Target, a bacterial PaaI family thioesterase: MAREGLAPEYAARLAKVVEVTPFMRHLGMRLEEVSPGYARIRLPFRPENTTGGGVLHGGAIASLMDTAGAIAGWTTAEIGSPRYAGSTVSLTVNYLAPAASEDVVAEARLLRRGRELIYLDVRVFGDGQKLVGQGSMIYRIVERKE
Starting binder, a 67-residue minibinder: SDAEELRELLAQGGLSLEFMNRFLDDLDEQLEERGPEDDEAEIDAIINEVWRREFEKAMEELEEEEQ

In silico complex, binder last:
Amino acid sequence: MAREGLAPEYAARLAKVVEVTPFMRHLGMRLEEVSPGYARIRLPFRPENTTGGGVLHGGAIASLMDTAGAIAGWTTAEIGSPRYAGSTVSLTVNYLAPAASEDVVAEARLLRRGRELIYLDVRVFGDGQKLVGQGSMIYRIVERKE
Amino acid sequence: SDAEELRELLAQGGLSLEFMNRFLDDLDEQLEERGPEDDEAEIDAIINEVWRREFEKAMEELEEEEQ
Repeated sequence: MAREGLAPEYAARLAKVVEVTPFMRHLGMRLEEVSPGYARIRLPFRPENTTGGGVLHGGAIASLMDTAGAIAGWTTAEIGSPRYAGSTVSLTVNYLAPAASEDVVAEARLLRRGRELIYLDVRVFGDGQKLVGQGSMIYRIVERKE
Repeated sequence: SDAEELRELLAQGGLSLEFMNRFLDDLDEQLEERGPEDDEAEIDAIINEVWRREFEKAMEELEEEEQ
């Protein structure tokens, strides 16, 4: 039985939206991997994203987690259906360790897909797989009836 | 209505696949027409102009559907 992945064209569009959406571009986010129920997004170190002491700002971590969770959620949308729309319902963030002068990577994984609500686990790693943050996200995706 | 709900979702920062696809297609077209550009500020300006144009168009279309 052949493994089904995301259509390459859809994966490319998800990567592009991360690259060009103004806020994501401003922070420097890059989609590194996407597959059904999963996304990995890198946030390169930038002094502008820090607290002023070289430590990555918690808001940047939360933004990265929100983006990764949203992209992972969008992997569950039907390919070629322009009728889907969605947004973040909630995001819980636990800040577990500082990230200083280092890239961080968020990994989002599908936990459960309900009818409209998608539940995700999101974790952020620094160098050496240090767990910088973790949390959960509820993302809502619905098909527009008209 | 579905149109009113979608318009409000987009206005609050939500995303639709229809908008995403049109924005990305229009952006690719604009970058292709202008040729290679490595000035980040100019690239940002193009992105923001395309986003604004497609967003206004989408909002107008949804308002018309509400009528």

PaaI thioesterases cleave thioester bonds. No laboratory measurement supports anything below: the structures and the binding outcomes alike are computed.

The site combines a greasy strip with many positive charges. The target's Y10, R13, K16, V17 and V20 lie on one helix and W74 on another. R25 sits on a helix just past the T21-P22 turn. Y84, A85, G86, R140, V142 and E143 are on strands, while R83 and R144 are in loops.

The binder has three helices. In the starting design, helix 1 (D2, L6, L9) faced the target's strands, and L15 and S16 in the following loop reached W74, G86 and A85. Helix 2 (L17 to L27) ran along V17, V20, R13 and K16. Helix 3 put E40 and D44 beside R25, I47 and W51 near V20 and the T21-P22 turn, and E65 by R144.

## Design 1: D2->S/L15->F/L17->F

In helix 1, D2 hydrogen-bonded to the backbone of the target's K145. In the loop, L15 lay on W74, and at the start of helix 2, L17 touched W74, P82 and Y84. Both leucines also made backbone pairings, with G86 and Y84. The design ranked about level with the incumbent in predicted binding, so the starting design stayed. S2 kept its hydrogen bond, F15 kept its contacts and F17 added Y10. The aromatic rings probably fit this greasy area without improving on leucine.

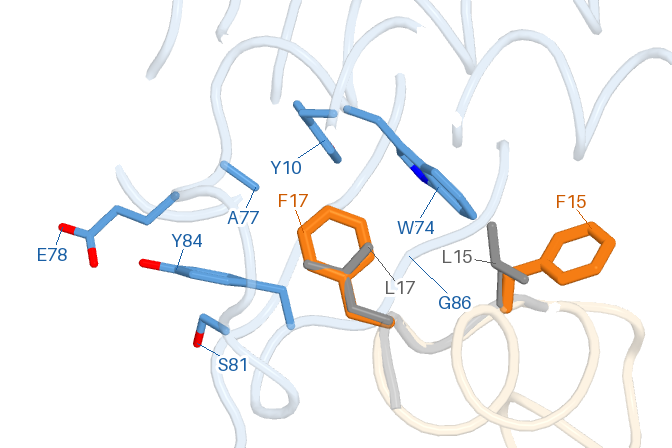
L15->F and L17->F near target Y10, W74 and Y84, with old side chains gray, new ones orange and target residues blue. In every panel, a dashed line is a polar contact in that particular model; the text goes by what most predictions agree on, which may be fewer bonds.

## Design 2: M20->Y/E40->F/E65->A

M20, in helix 2, rested on the target's V17. In helix 3, E40 and E65 formed salt bridges with R25 and R144. This was a poorer predicted binder, and the incumbent stayed. The model placed the complex too uncertainly for new contacts to be read. Losing two negative charges opposite arginines is a likely contributor, though M20->Y cannot be separated from it.

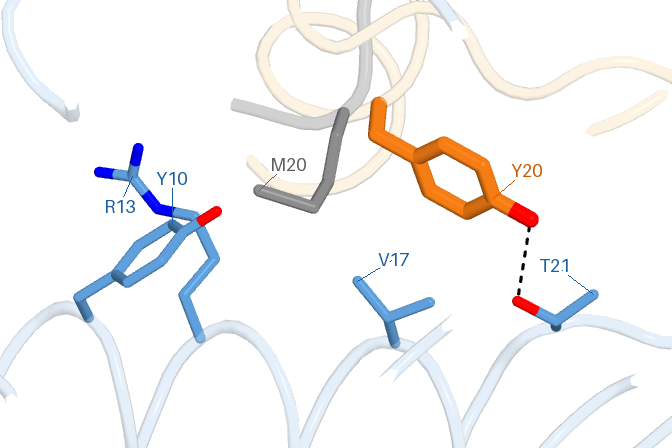
M20->Y beside target Y10, R13 and V17.

## Design 3: A3->G/L9->F/I47->T

A3 only grazed the target's R144. L9, also in helix 1, covered A85 and G86, and I47 in helix 3 lay against V20 and R25. The mutations were predicted to weaken binding, and the incumbent held. No reliable placement came out, so the cause stays open; threonine's smaller, more polar side chain may suit V20 less well than isoleucine.

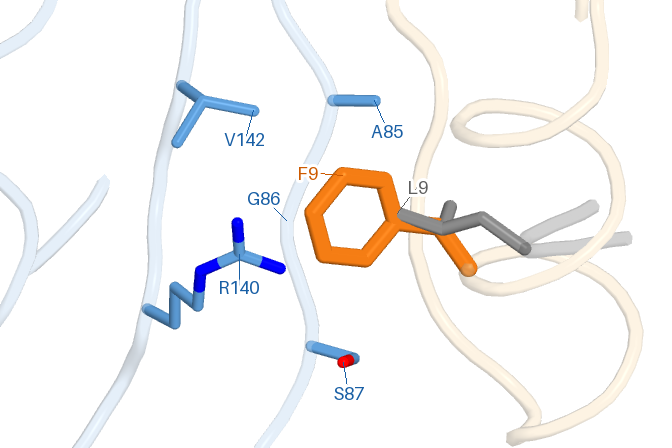
L9->F beside target A85, G86 and V142.

## Design 4: L9->I/N21->F/L27->V

L9 covered the target's A85 and G86. In helix 2, N21 hydrogen-bonded to R13 through both side chain and backbone, and L27 touched V20. Predicted binding was essentially unchanged, and the incumbent stayed. I9 kept both contacts. F21 lost the hydrogen bonds but lay against Y10 and R13, while the shorter V27 lost its steady contact. Gains and losses may have offset each other.

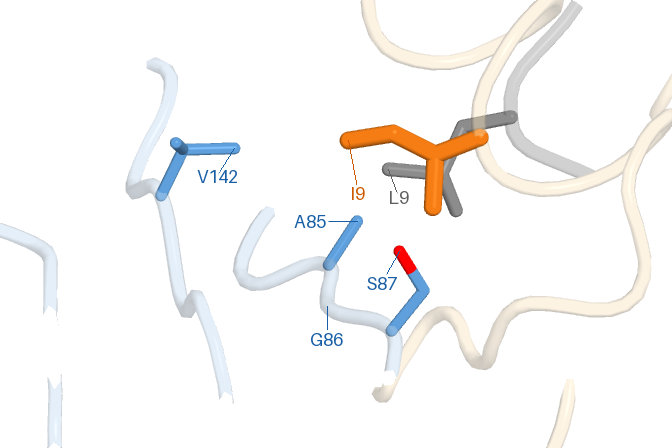
L9->I beside target A85, G86 and V142.

## Design 5: E5->L/L15->P/L24->Y

E5, in helix 1, had no steady contact. L15 sat on the target's W74 and paired with G86 through its backbone, and L24 in helix 2 covered R13 and K16. Together the changes were computed to be strongly unfavorable, so the incumbent remained. The pose was not trustworthy. Proline, which restricts the backbone, may have disturbed the loop, but no variant isolates it.

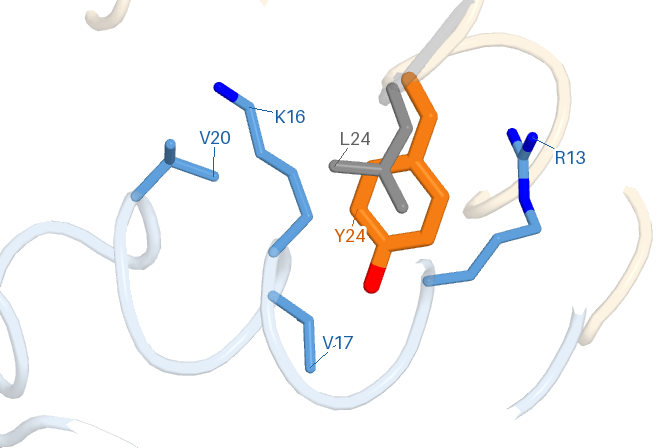
L24->Y, laid onto the earlier design's pose, near target R13, K16 and V20.

## Design 6: D2->W/L9->Y/L24->D

D2 held the backbone of the target's K145, L9 covered A85 and G86, and L24 lay along R13 and K16. This design ranked far worse in predicted binding, leaving the incumbent in place. Its interface could not be modelled with confidence. Tyrosine may be too large and polar for L9's place, but the three effects cannot be told apart.

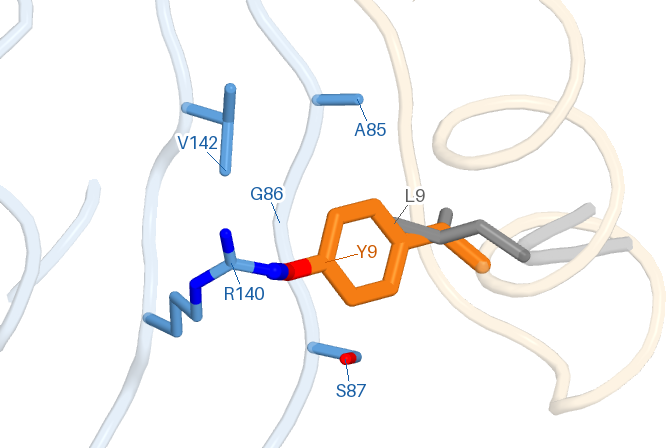
L9->Y beside target A85, G86 and V142.

## Design 7: E5->I/D25->N/D44->S

E5 still lacked a steady contact. D25 in helix 2 paired with the target's R13, and D44 in helix 3 with R25, both as salt bridges. Predicted binding was weaker, and the incumbent was kept. The new contacts could not be resolved. Both replacements at the aspartates are neutral, so lost charge pairing is a plausible reason.

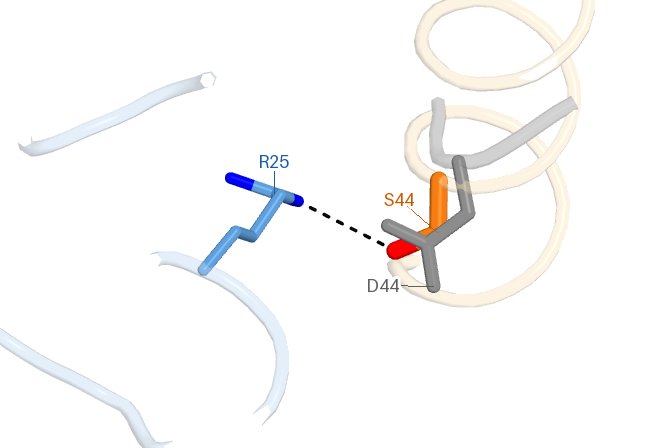
D44->S beside target R25.

## Design 8: D2->Y/L6->E/L15->M

D2 held the backbone of the target's K145, L6 rested on R144, and L15 touched W74 while pairing with G86. This was a better predicted binder and became the incumbent, carrying Y2, E6 and M15 forward. Y2 lay against E143 and R144, E6 formed a salt bridge with R83, and M15 kept L15's contacts. The new negative charge opposite R83 probably helped, though the share of each mutation is unknown.

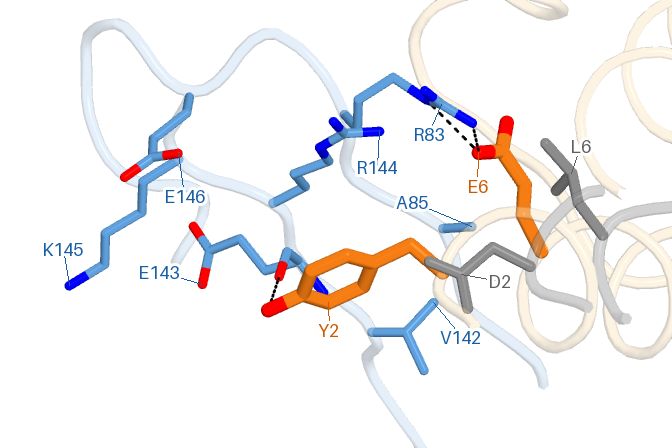
D2->Y and L6->E near target R83, A85, E143 and R144.

## Design 9: A3->E/L17->I/D44->Y

A3 brushed the target's R83. L17 lay among W74, P82 and Y84, and D44 held R25 by a salt bridge. The set was predicted to weaken binding severely, and the incumbent stayed. No dependable pose was produced. D44->Y removes the charge that faced R25, which may explain part of the loss.

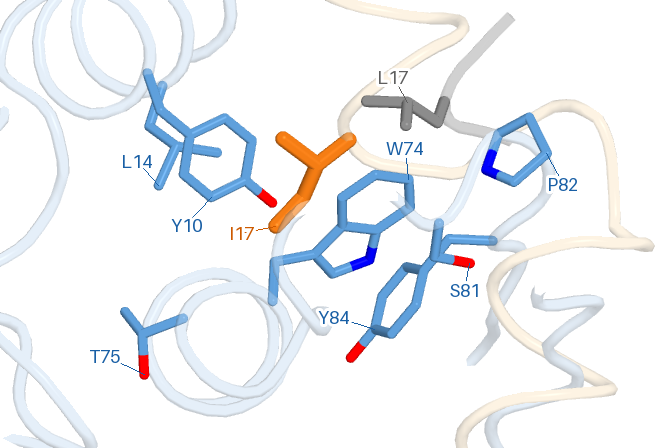
L17->I, laid onto the earlier design's pose, near target W74, P82 and Y84.

## Design 10: L9->I/P36->A/A58->W

L9 now covered the target's A85, G86 and V142. P36, in the loop between helices 2 and 3, and A58, in helix 3, had no steady contact. Predicted binding was stronger, so I9, A36 and W58 joined the incumbent. I9 kept every contact of L9, A36 still touched nothing, and W58 only skimmed R83. These contacts do not explain the gain.

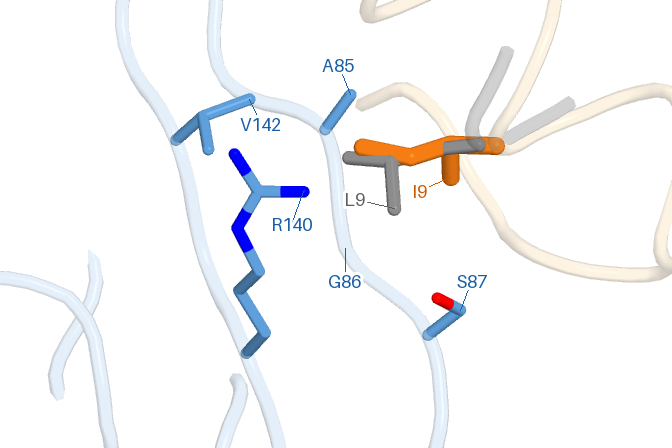
L9->I beside target A85, G86 and V142.

## Design 11: Y2->S/E6->L/M15->F

Y2 lay across the target's R83, V142, E143 and R144, and its side chain hydrogen-bonded to the backbone of Y84. E6 paired with R83, and M15 touched W74. The design ranked worse on predicted binding, and the incumbent stayed. S2 reached only R144 and K145, L6 rested on R144, and F15 added V17. The smaller residue at 2 and the lost charge at 6 probably outweighed that addition.

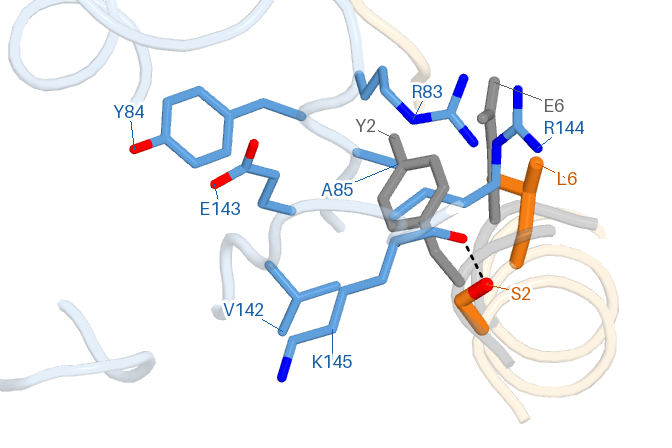
Y2->S and E6->L near target R83, Y84, V142 and R144.

## Design 12: Y2->D/E6->L/A36->P

Y2 and E6 had the contacts just described, and A36 touched nothing. This combination was computed to be unfavorable, and the incumbent was retained. D2 and L6 both rested on the target's R144, while P36 made no contact. Losing the aromatic ring at 2 and the R83 salt bridge at 6 is the likely cost, with their shares unresolved.

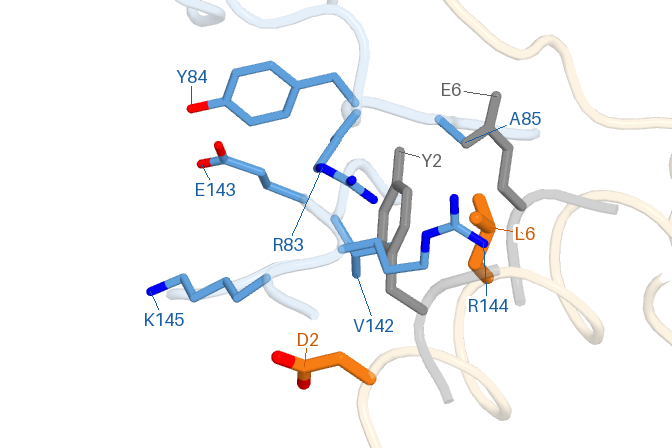
Y2->D and E6->L near target R83, Y84, V142 and R144.

## Design 13: E18->D/D25->K/I47->S

In helix 2, E18 paired with the target's R83 and D25 with R13. I47 lay against V20 and R25. Predicted binding was far weaker, and the incumbent stayed. D18 kept its salt bridge, but K25 and S47 had no steady contact. K25 put a positive charge where a negative one had faced R13, a probable contributor alongside the lost greasy contact at 47.

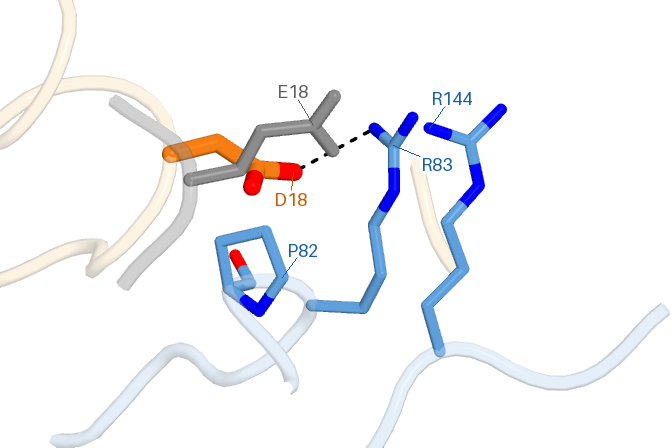
E18->D near target R83 and R144.

## Design 14: M15->F/S16->H/E65->D

M15 sat on the target's W74, S16 lightly met W74, Y84 and A85, and E65 bridged to both R83 and R144. The result was a poorer predicted binder, with no change of incumbent. F15 gained Y84 and H16 rested on A85, but D65 lost both salt bridges. Aspartate is shorter than glutamate and may not reach.

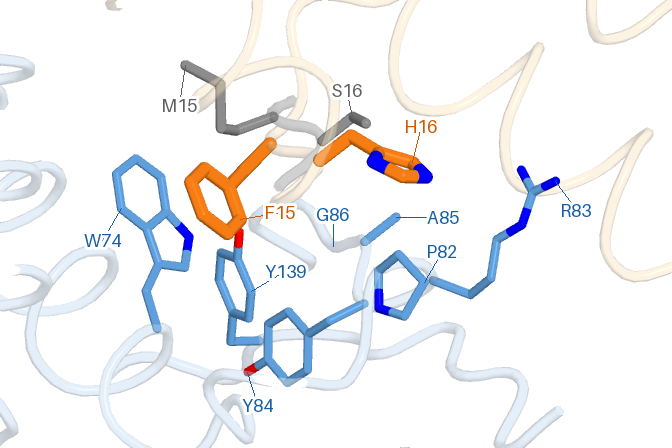
M15->F and S16->H near target W74, Y84, A85 and G86.

## Design 15: G14->F/N21->W/W51->N

G14, in the loop, skimmed the target's G86 and S87. N21 hydrogen-bonded to R13, and W51 in helix 3 covered T21 and P22. The mutations were predicted to weaken binding greatly, and the incumbent stayed. F14 touched S87, W21 lay on Y10 and R13, and N51 scarcely met P22. Small, polar asparagine is likely a poor substitute for tryptophan there, but it did not act alone.

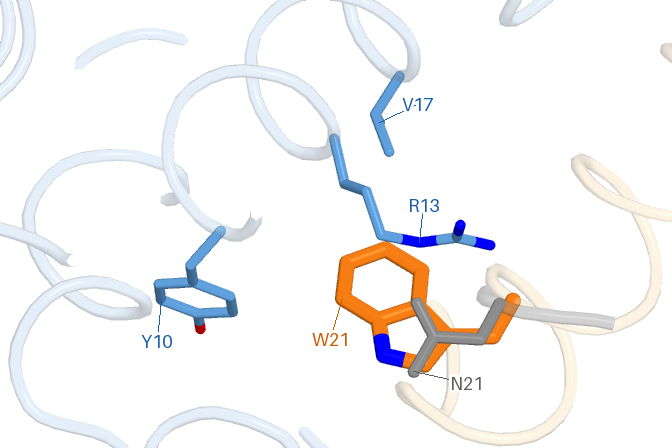
N21->W beside target Y10, R13 and V17.

## Design 16: Y2->F/E5->G/Q12->L

Y2 hydrogen-bonded to the backbone of the target's Y84, E5 now paired with R140, and Q12 at the end of helix 1 lightly touched S87. The design ranked far worse in predicted binding, so the incumbent remained. F2 kept V142 and R144 but lost the hydrogen bond; G5 and L12 had no steady contact. Phenylalanine lacks tyrosine's hydroxyl and glycine lacks glutamate's charge, so both changes may have hurt.

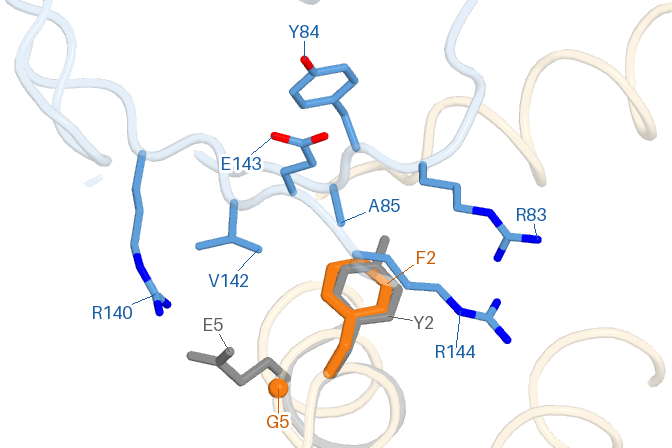
Y2->F and E5->G near target Y84, R140, V142 and R144.

## Design 17: L17->M/W51->F/E65->V

L17 touched the target's W74 and Y84, W51 covered T21 and P22, and E65 bridged to R83 and R144. Taken together, these were computed to be highly unfavorable, and the incumbent stayed. M17 added Y10 and F51 kept P22, but V65 had no steady contact. Replacing the charge at 65 with a neutral side chain is the clearest likely loss.

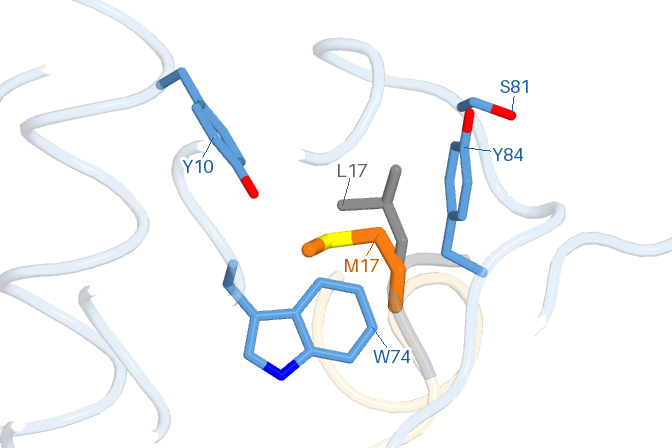
L17->M near target Y10, W74 and Y84.

## Design 18: L17->H/F23->W/E29->R

L17 touched the target's W74 and Y84, F23 in helix 2 lay on V20, and E29 had no steady contact. This was a better predicted binder and took over as the incumbent, with H17, W23 and R29 carried forward. H17 kept its contacts and its side chain hydrogen-bonded to the backbone of P82. W23 stayed on V20, and R29 touched nothing. The added polar contact may have helped, although W51 lost T21 and P22.

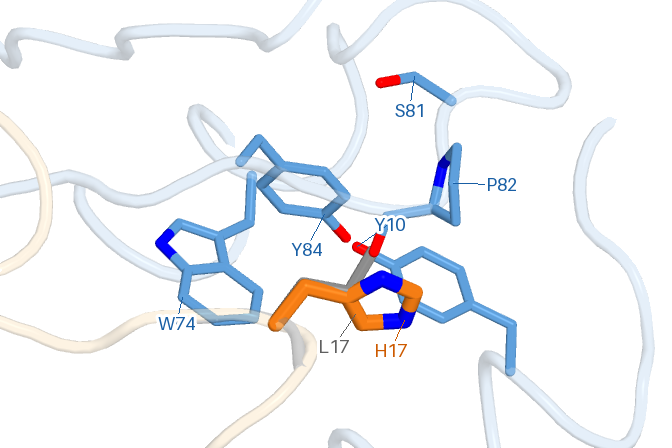
L17->H near target W74, P82 and Y84.

## The final design

Design 18 was the overall best, and its predicted binding is far stronger than the starting design's.

Final binder: SYAEEEREILAQGGMSHEFMNRWLDDLDRQLEERGAEDDEAEIDAIINEVWRREFEKWMEELEEEEQ

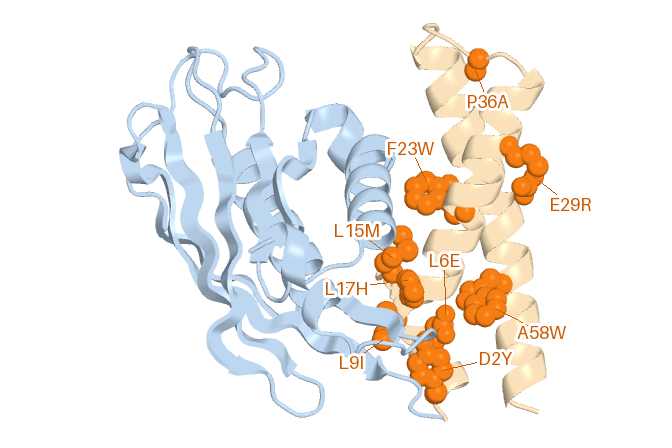
The whole final complex, target pale blue and binder pale orange, with side chains that differ from the start shown as orange spheres.

## What this target wants from a binder

The predictions favor negative side chains opposite the target's arginines and lysine: E5 for R140, E6 for R83, D25 for R13, D28 for K16, E40 and D44 for R25, and E65 for R83 and R144. Every design that removed the charge at 5, 6, 25, 40, 44 or 65 ranked worse, as did the one that shortened E65, though always alongside other mutations.

At position 2, they favor tyrosine, which offers both a ring and a hydrogen bond. Serine, aspartate and phenylalanine each came with a loss once Y2 was in place, and tryptophan did so from the starting design.

Between these charges, the predictions favor greasy side chains of moderate size: I9 on A85, G86 and V142; M15 on W74; M20 on V17; L24 along R13 and K16; and I47 on V20 and R25. Larger aromatics at 9 and polar residues at 47 appeared only in weaker predicted designs. Position 23 accepts an aromatic residue on V20.

Position 17 is less settled. Phenylalanine was neutral in its set, isoleucine and methionine came with large losses, and histidine came with a gain. W51 is also uncertain: both replacements accompanied large losses, yet the best design lacks its earlier contacts.

What to avoid, on these predictions, is neutral or positive side chains where an acid faces an arginine, proline at 15, and small or polar replacements on the greasy strip. Because the mutations were always made in groups, each lesson is a lead to test singly.